Substitutions in a minibinder against a Hymenobacter cupin

The target is a cupin domain-containing protein from Hymenobacter.

Target sequence: MNSDSSSEPGQPSFVPDAQAAWETTGPGVRRKVLAHGPDLMLTRVAFETGGVGARHNHPHAQLSYVESGVFAYTIADETQTLHAGDSCYVPPLAWHGVECLEAGVLVDAFTPRRDDFL

Starting binder sequence: MSKKEKKKQKEIARLKRIIKMVEEFIEELKEEVKKTGDPKDIRKSIKASKEALDYFKELLEALQ

Predicted complex (target, then binder):
């Protein structure tokens, strides 16, 4: 019975990637919200070369995983170049930003859920 | 104090610091609302930050 899940306050457990919509979040940067619940959210963030995720912070802890591309990722005062397969952890309220050096995709996970993305 | 208890006390202290920082962050956003005429994006950030604050408080309560 599929109609009840579309009208309920809960979220579907299974989110096919092809059915999630890209939303532009800045020049050369798009985001796609994937599976989530109150305590955890997964997103994909697609960058064109030169795209910038501006430095910011938020209460949610974050993991970023490089699905593809190359990124200069800054957390607090430290910058590292991340390649496909690399990851990093951003603690709650840590300032962070990213510059895309070669077009690609970050997979970002948050705990708790980023309600401001919904 | 045992190794297990020392780890628990460190996590309690960590959560208390996060909670304080998130409370201060929310107050900074509220002041920004006053300066900028209440932009929708800032309101969404305040609401989301309050939800995250509740989450951290629940984690702390579970340890105490």
């Amino acid at each position: 019975m599929n109609s009840d899940s579309s009208s309920e306050p809960g979220q579907p457990s299974f989110v096919p990637d092809a059915q999630a919509a890209w939303e532009t979040t800045g020049p050369g940067v798009r985001r796609k919200v994937l599976a989530h619940g109150p305590d955890l959210m997964l997103t994909r963030v697609a960058f064109e070369t030169g795209g910038v995720g501006a430095r910011h912070n938020h209460p949610h802890a974050q993991l970023s995983y490089v699905e593809s591309g190359v990124f200069a990722y800054t957390i607090a005062d430290e910058t590292q170049t991340l390649h496909a397969g690399d990851s990093c952890y951003v603690p709650p309220l840590a300032w962070h930003g990213v510059e895309c050096l070669e077009a690609g995709v970050l997979v970002d996970a948050f705990t708790p859920r980023r309600d401001d993305f919904l | 104090m045992s190794k297990k208890e020392k780890k628990k006390q460190k996590e309690i202290a960590r959560l208390k610091r996060i909670i304080k920082m998130v409370e201060e962050f929310i107050e900074e956003l509220k002041e920004e609302v006053k300066k900028t005429g209440d932009p929708k994006d800032i309101r969404k950030s305040i609401k989301a930050s309050k939800e995250a604050l509740d989450y951290f408080k629940e984690l702390l309560e579970a340890l105490q």

All structures and binding outcomes here are computed predictions, not measurements.

Round 1. Does A52L, in the binder's second helix, make it stick better than the starting design, our initial reference?

Prediction: No, binding is far worse. Binder A52 rests against target H60 and P112, whereas the leucine variant cannot be placed reliably on the target. The space probably accommodates a methyl group and little more.

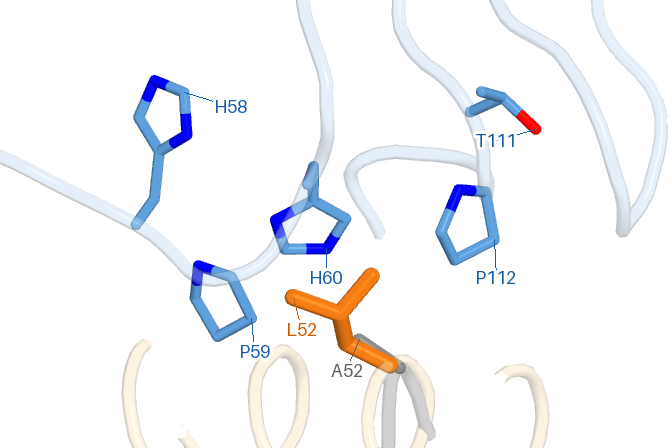
A52L overlaid on the reference pose, with the old side chain gray, the new one orange and target residues, including H60 and P112, blue. In every panel, a dashed line is a polar contact in that particular model; the text goes by what most predictions agree on, which may be fewer bonds.

Round 2. Which bin does Y55M, also in the second helix, belong in: stronger binder, weaker binder or no change?

Prediction: A much weaker binder. Binder Y55 hydrogen-bonds to target T111 and lies against P112; with methionine, no dependable complex emerges. Aromatic rings pack well on proline, and a flexible chain may be a poor replacement for that flat face.

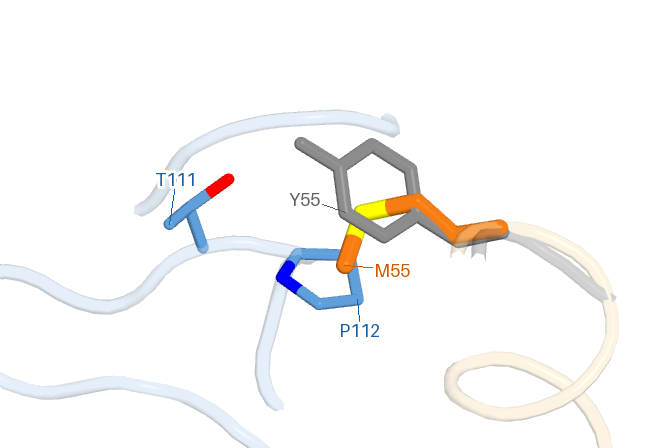
Y55M overlaid on the reference pose, beside target T111 and P112.

Round 3. Is binding impaired by Y55F?

Prediction: Not at all; it is enhanced, and this variant becomes the reference. Removing the hydroxyl gives up the hydrogen bond to target T111, but the ring stays against P112 and now also meets D39. This suggests that the ring is the useful part, and that the hydrogen bond does not repay the cost of burying a polar group.

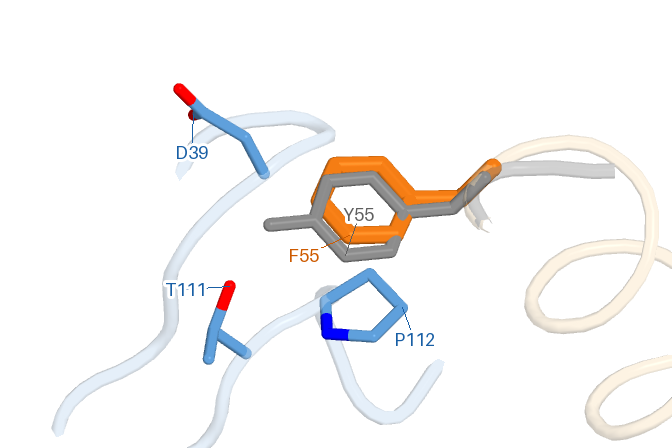
Y55F with target D39, T111 and P112.

Round 4. Is the F25Y variant, altered in the first helix, worse at binding than the reference?

Prediction: No, it is better, and F25Y joins Y55F in the reference. Tyrosine preserves phenylalanine's packing against target P59 and L93 and adds a hydrogen bond to the backbone of N57. Binder F56 also comes into contact with target P59. The hydroxyl plausibly helps here because it finds a partner while the ring keeps its neighbours.

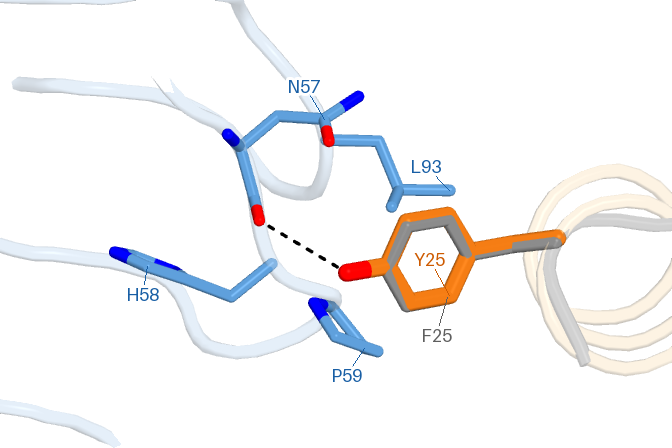
F25Y with target N57, H58, P59 and L93.

Round 5. Could you tell me whether F55I improves the binder's affinity?

Prediction: No, affinity drops sharply. Binder F55 covers target P112 in the reference, but the isoleucine variant has no convincing docked arrangement. Hydrophobicity alone seems insufficient: a short, branched side chain lacks the ring's reach and flatness.

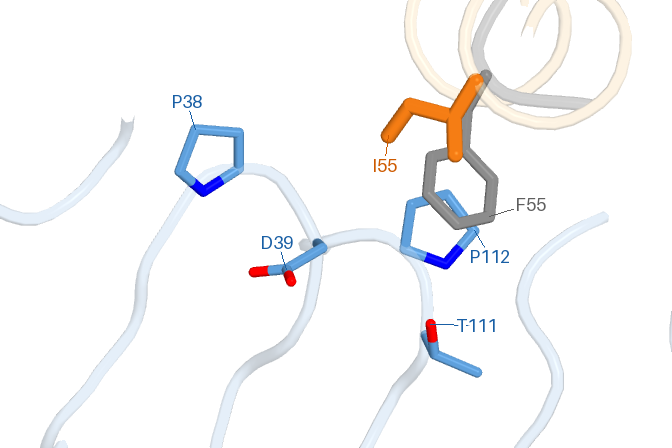
F55I overlaid on the reference pose, near target D39, T111 and P112.

Round 6. What does A52K do to binding?

Prediction: It severely impairs binding. Alanine's fit against target H60 and P112 gives way to an uncertain placement of the whole binder. Burying a charge may add a penalty, but since uncharged leucine also fares badly, size is the simpler explanation.

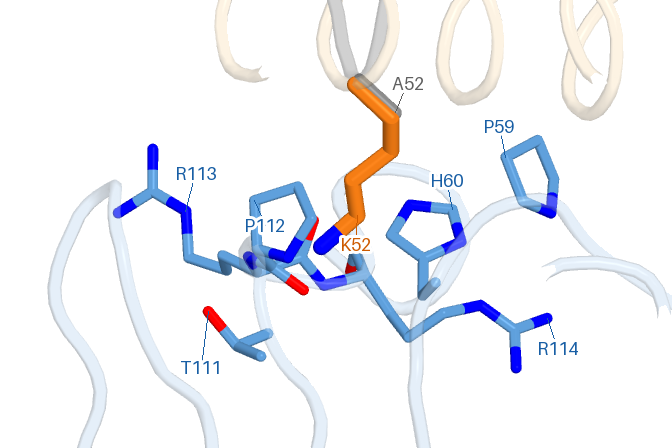
A52K overlaid on the reference pose, near target H60, P112, R113 and R114.

Round 7. In your view, does S45Y, in the second helix, give the binder a better grip?

Prediction: No, it makes binding much worse. Binder S45 only grazes target D116, while tyrosine packs against it, and binder A52 gains contact with target P59. These contacts do not explain the loss, but they show that added contact need not improve a design.

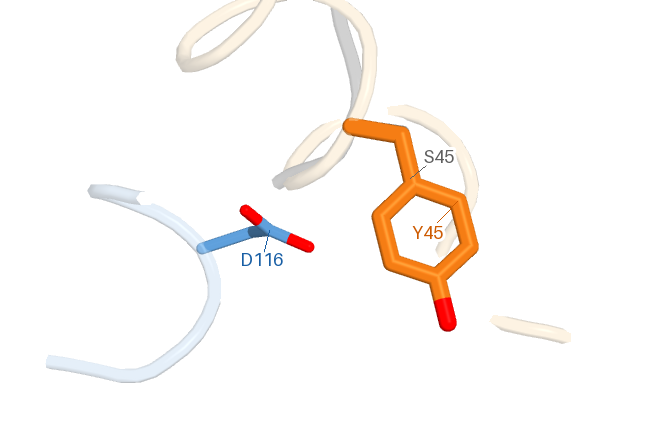
S45Y with target D116.

Round 8. How would you classify V22Y, in the first helix: stronger binder, weaker binder or no change?

Prediction: A far weaker binder. Binder V22 sits against target P59, and with tyrosine there is no trustworthy binding geometry. The large ring probably crowds a spot that compact valine already fills.

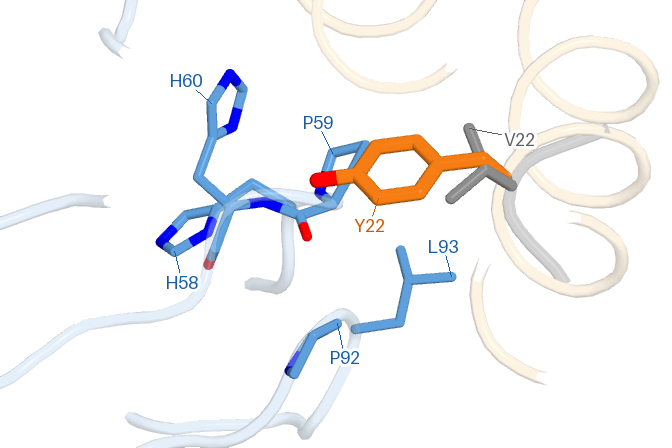
V22Y overlaid on the reference pose, near target P59, P92 and L93.

Round 9. Does binding suffer with K44Y, in the second helix?

Prediction: Yes, it is greatly impaired. Binder K44 lies alongside target D116, whereas the variant's position on the target is unresolved. Lysine's positive charge and flexibility may suit this acidic neighbour better than a neutral ring does, although no salt bridge is modelled.

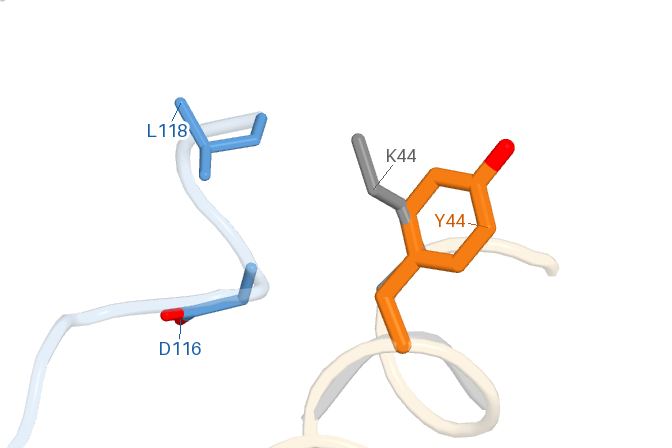
K44Y with target D116 and L118.

Round 10. Does the F56Y variant, altered in the second helix, bind less well than the reference?

Prediction: No, it binds better, so the reference now carries F25Y+Y55F+F56Y. Binder F56 contacts target P59 and P92; tyrosine instead hydrogen-bonds to the backbone of P59 and leans against P112. A proline's backbone carbonyl can accept a hydrogen bond from the hydroxyl, which may anchor the ring between these target loops.

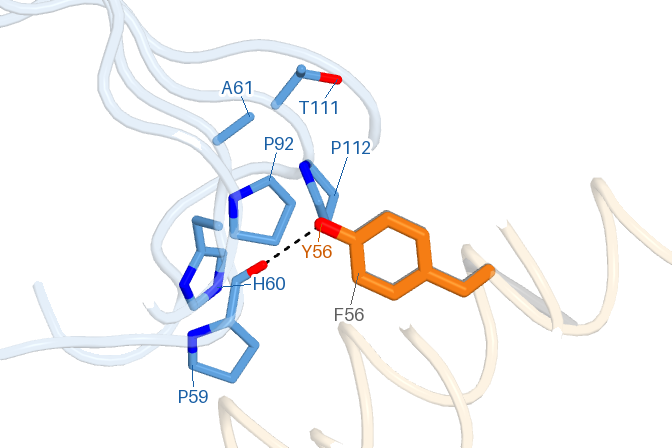
F56Y with target P59, H60, P92 and P112.

Round 11. Would you expect Y56R to improve affinity?

Prediction: No, affinity falls steeply. Binder Y56 bonds to the backbone of target P59 and touches P112, but arginine yields no reliable complex. Arginine can also donate hydrogen bonds, so tyrosine's advantage likely lies in holding its donor on a rigid, uncharged ring.

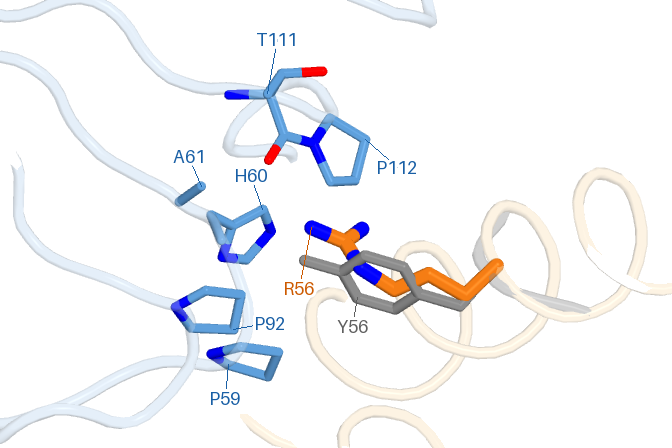
Y56R overlaid on the reference pose, near target P59, H60 and P112.

Round 12. How does V22Y affect binding now that the reference contains Y56?

Prediction: It again impairs binding heavily. Valine still touches target P59, and replacing it again leaves the docking in doubt. The change at binder position 56 apparently makes no room for a ring at position 22.

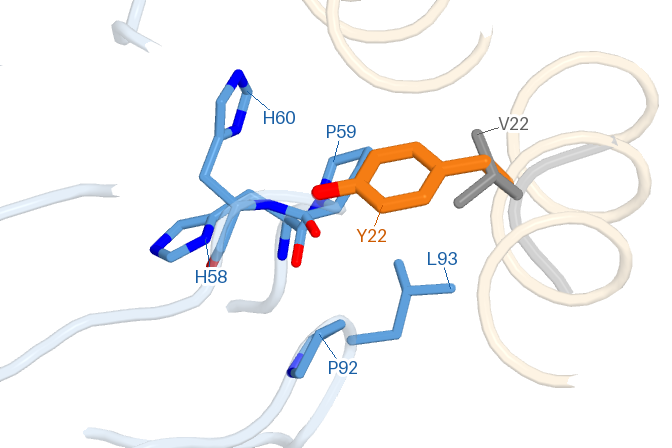
V22Y overlaid on the reference pose, near target H58, P59 and H60.

Round 13. Does Y56T help the binder stick to the target?

Prediction: No, binding becomes far worse. Tyrosine's hydrogen bond to the target P59 backbone and its packing against P112 give way to a poorly defined complex. Threonine retains a hydroxyl, but is probably too short to deliver it to the same place, and it offers no ring.

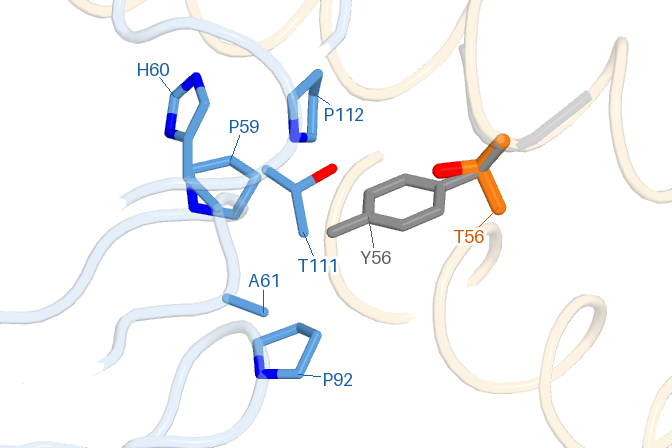
Y56T overlaid on the reference pose, near target P59, A61 and P112.

Round 14. Where does R14G, in the first helix, fall: stronger binder, weaker binder or no change?

Prediction: A much weaker binder. Neither arginine nor glycine makes a persistent contact with the target, so the interface offers no explanation. Glycine favors helices poorly, and one possibility is that it loosens the helix presenting binder I18, V22 and Y25.

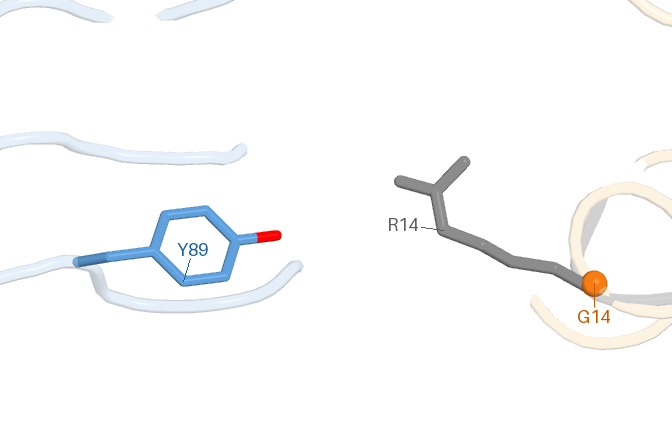
R14G with target Y89.

Round 15. Is binding harmed by A48F, in the second helix?

Prediction: Yes, badly. Binder A48 nestles against target D115 and D116; phenylalanine keeps D116, leaves D115 and reaches H58, P59 and H60. Binder Y25 now hydrogen-bonds to target N57 without its former backbone bond, and binder A52 picks up target P59. The added bulk seems to push the binder into a less favorable seating, with effects extending to the other helix.

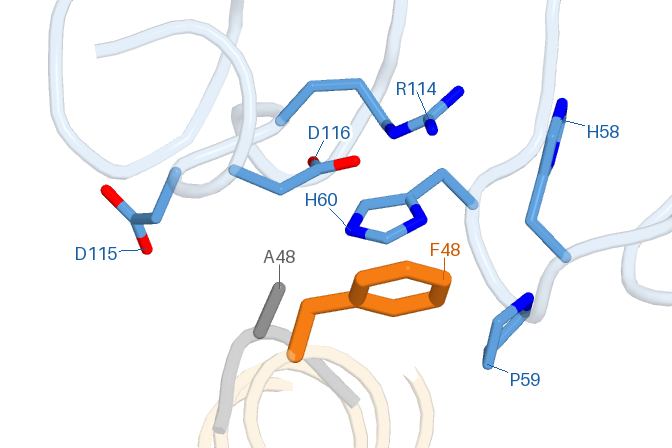
A48F with target H58, P59, H60, D115 and D116.

Round 16. Is the M21F variant, altered in the first helix, a poorer binder than the reference?

Prediction: Yes, it is far poorer. Binder M21 merely brushes target P92 and L93, yet the phenylalanine variant finds no clear position. A light contact need not mean spare room, and a rigid ring may clash where methionine can bend away.

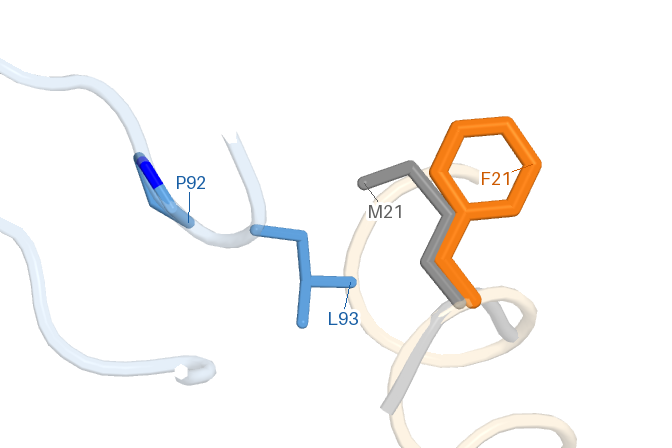
M21F with target P92 and L93.

Round 17. Can you say whether Y25V raises affinity?

Prediction: No, affinity drops a long way. Valine retains contact with target L93 but loses tyrosine's packing on P59 and its hydrogen bond to the N57 backbone. Binder A52 and Y56 gain packing against target P59, apparently too little to make up for the missing ring and hydroxyl.

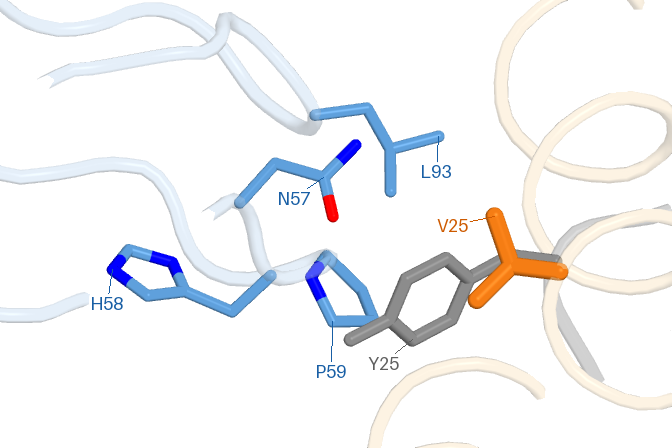
Y25V with target N57, H58, P59 and L93.

Round 18. What effect does Y25I have on binding?

Prediction: It strongly impairs binding. Where tyrosine spans target N57, P59 and L93, isoleucine only skims L93. Taken with valine and phenylalanine, this suggests that binder position 25 needs the reach of an aromatic ring, with the hydroxyl a further benefit.

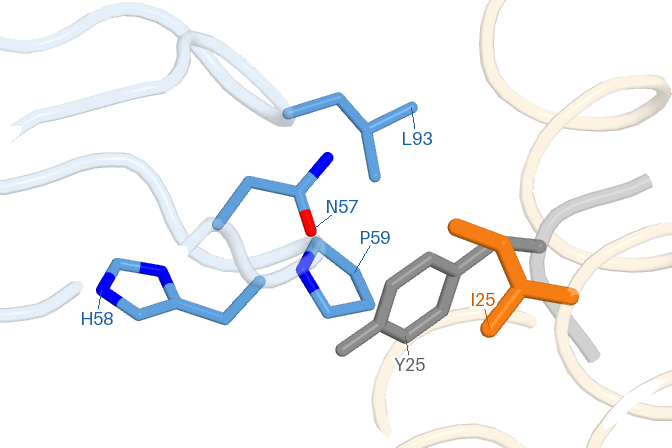
Y25I with target N57, H58, P59 and L93.

Round 19. Does F55M make the binder hold the target more tightly?

Prediction: No, it makes binding much worse. Binder F55 contacts target D39 and P112 in this reference, while methionine keeps only P112. The variant does dock, unlike the methionine variant of round 2, but both results point to a preference for a ring here.

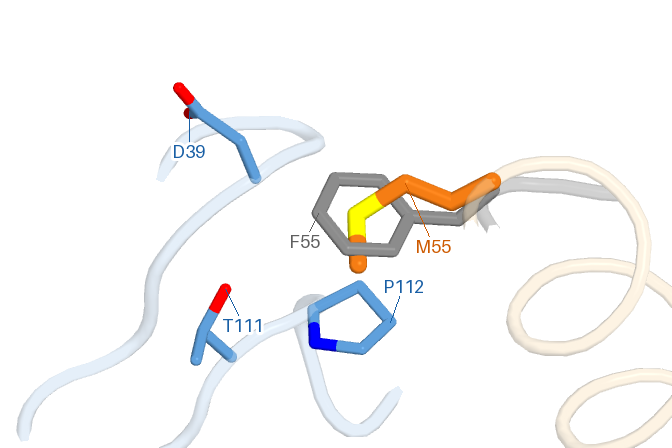
F55M with target D39, T111 and P112.

The best design overall is F25Y+Y55F+F56Y, the reference since round 10. It is predicted to bind far better than the starting design, and its interface is modelled with confidence.

Final binder sequence: MSKKEKKKQKEIARLKRIIKMVEEYIEELKEEVKKTGDPKDIRKSIKASKEALDFYKELLEALQ

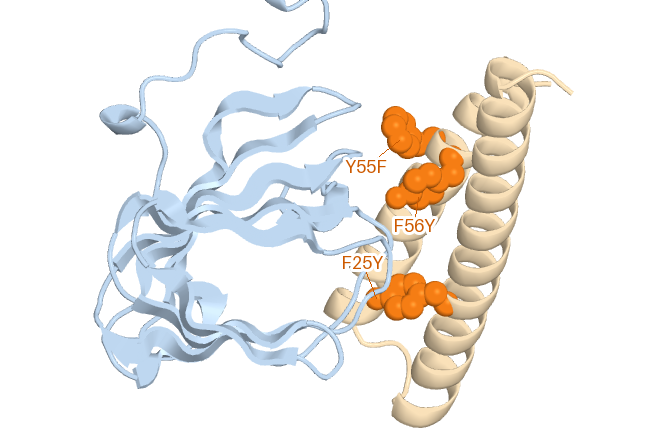
The whole final complex, with the target pale blue, the binder pale orange and the side chains of F25Y+Y55F+F56Y as orange spheres.

The predictions favor a binder that lays aromatic rings against the target's loop prolines, P59 and P112. Tyrosine is preferred at binder positions 25 and 56, where it hydrogen-bonds to the target backbone at N57 and P59, respectively. At binder position 55, against target D39 and P112, phenylalanine does best. Every nonaromatic replacement tried at these positions is predicted to bind much more weakly.

Around the rings, the predictions favor compact side chains on the binder: V22 against target P59, A48 against target D115 and D116, and A52 against target H60 and P112. Binder I18 also packs against target P92, and binder E51 sits near the like charge of target D115, but neither is varied, so their preferences remain open. The changes to avoid, by the same predictions, are added bulk at binder positions 22, 48 and 52, aromatic rings at the peripheral positions 21, 44 and 45, and glycine within the helix at position 14.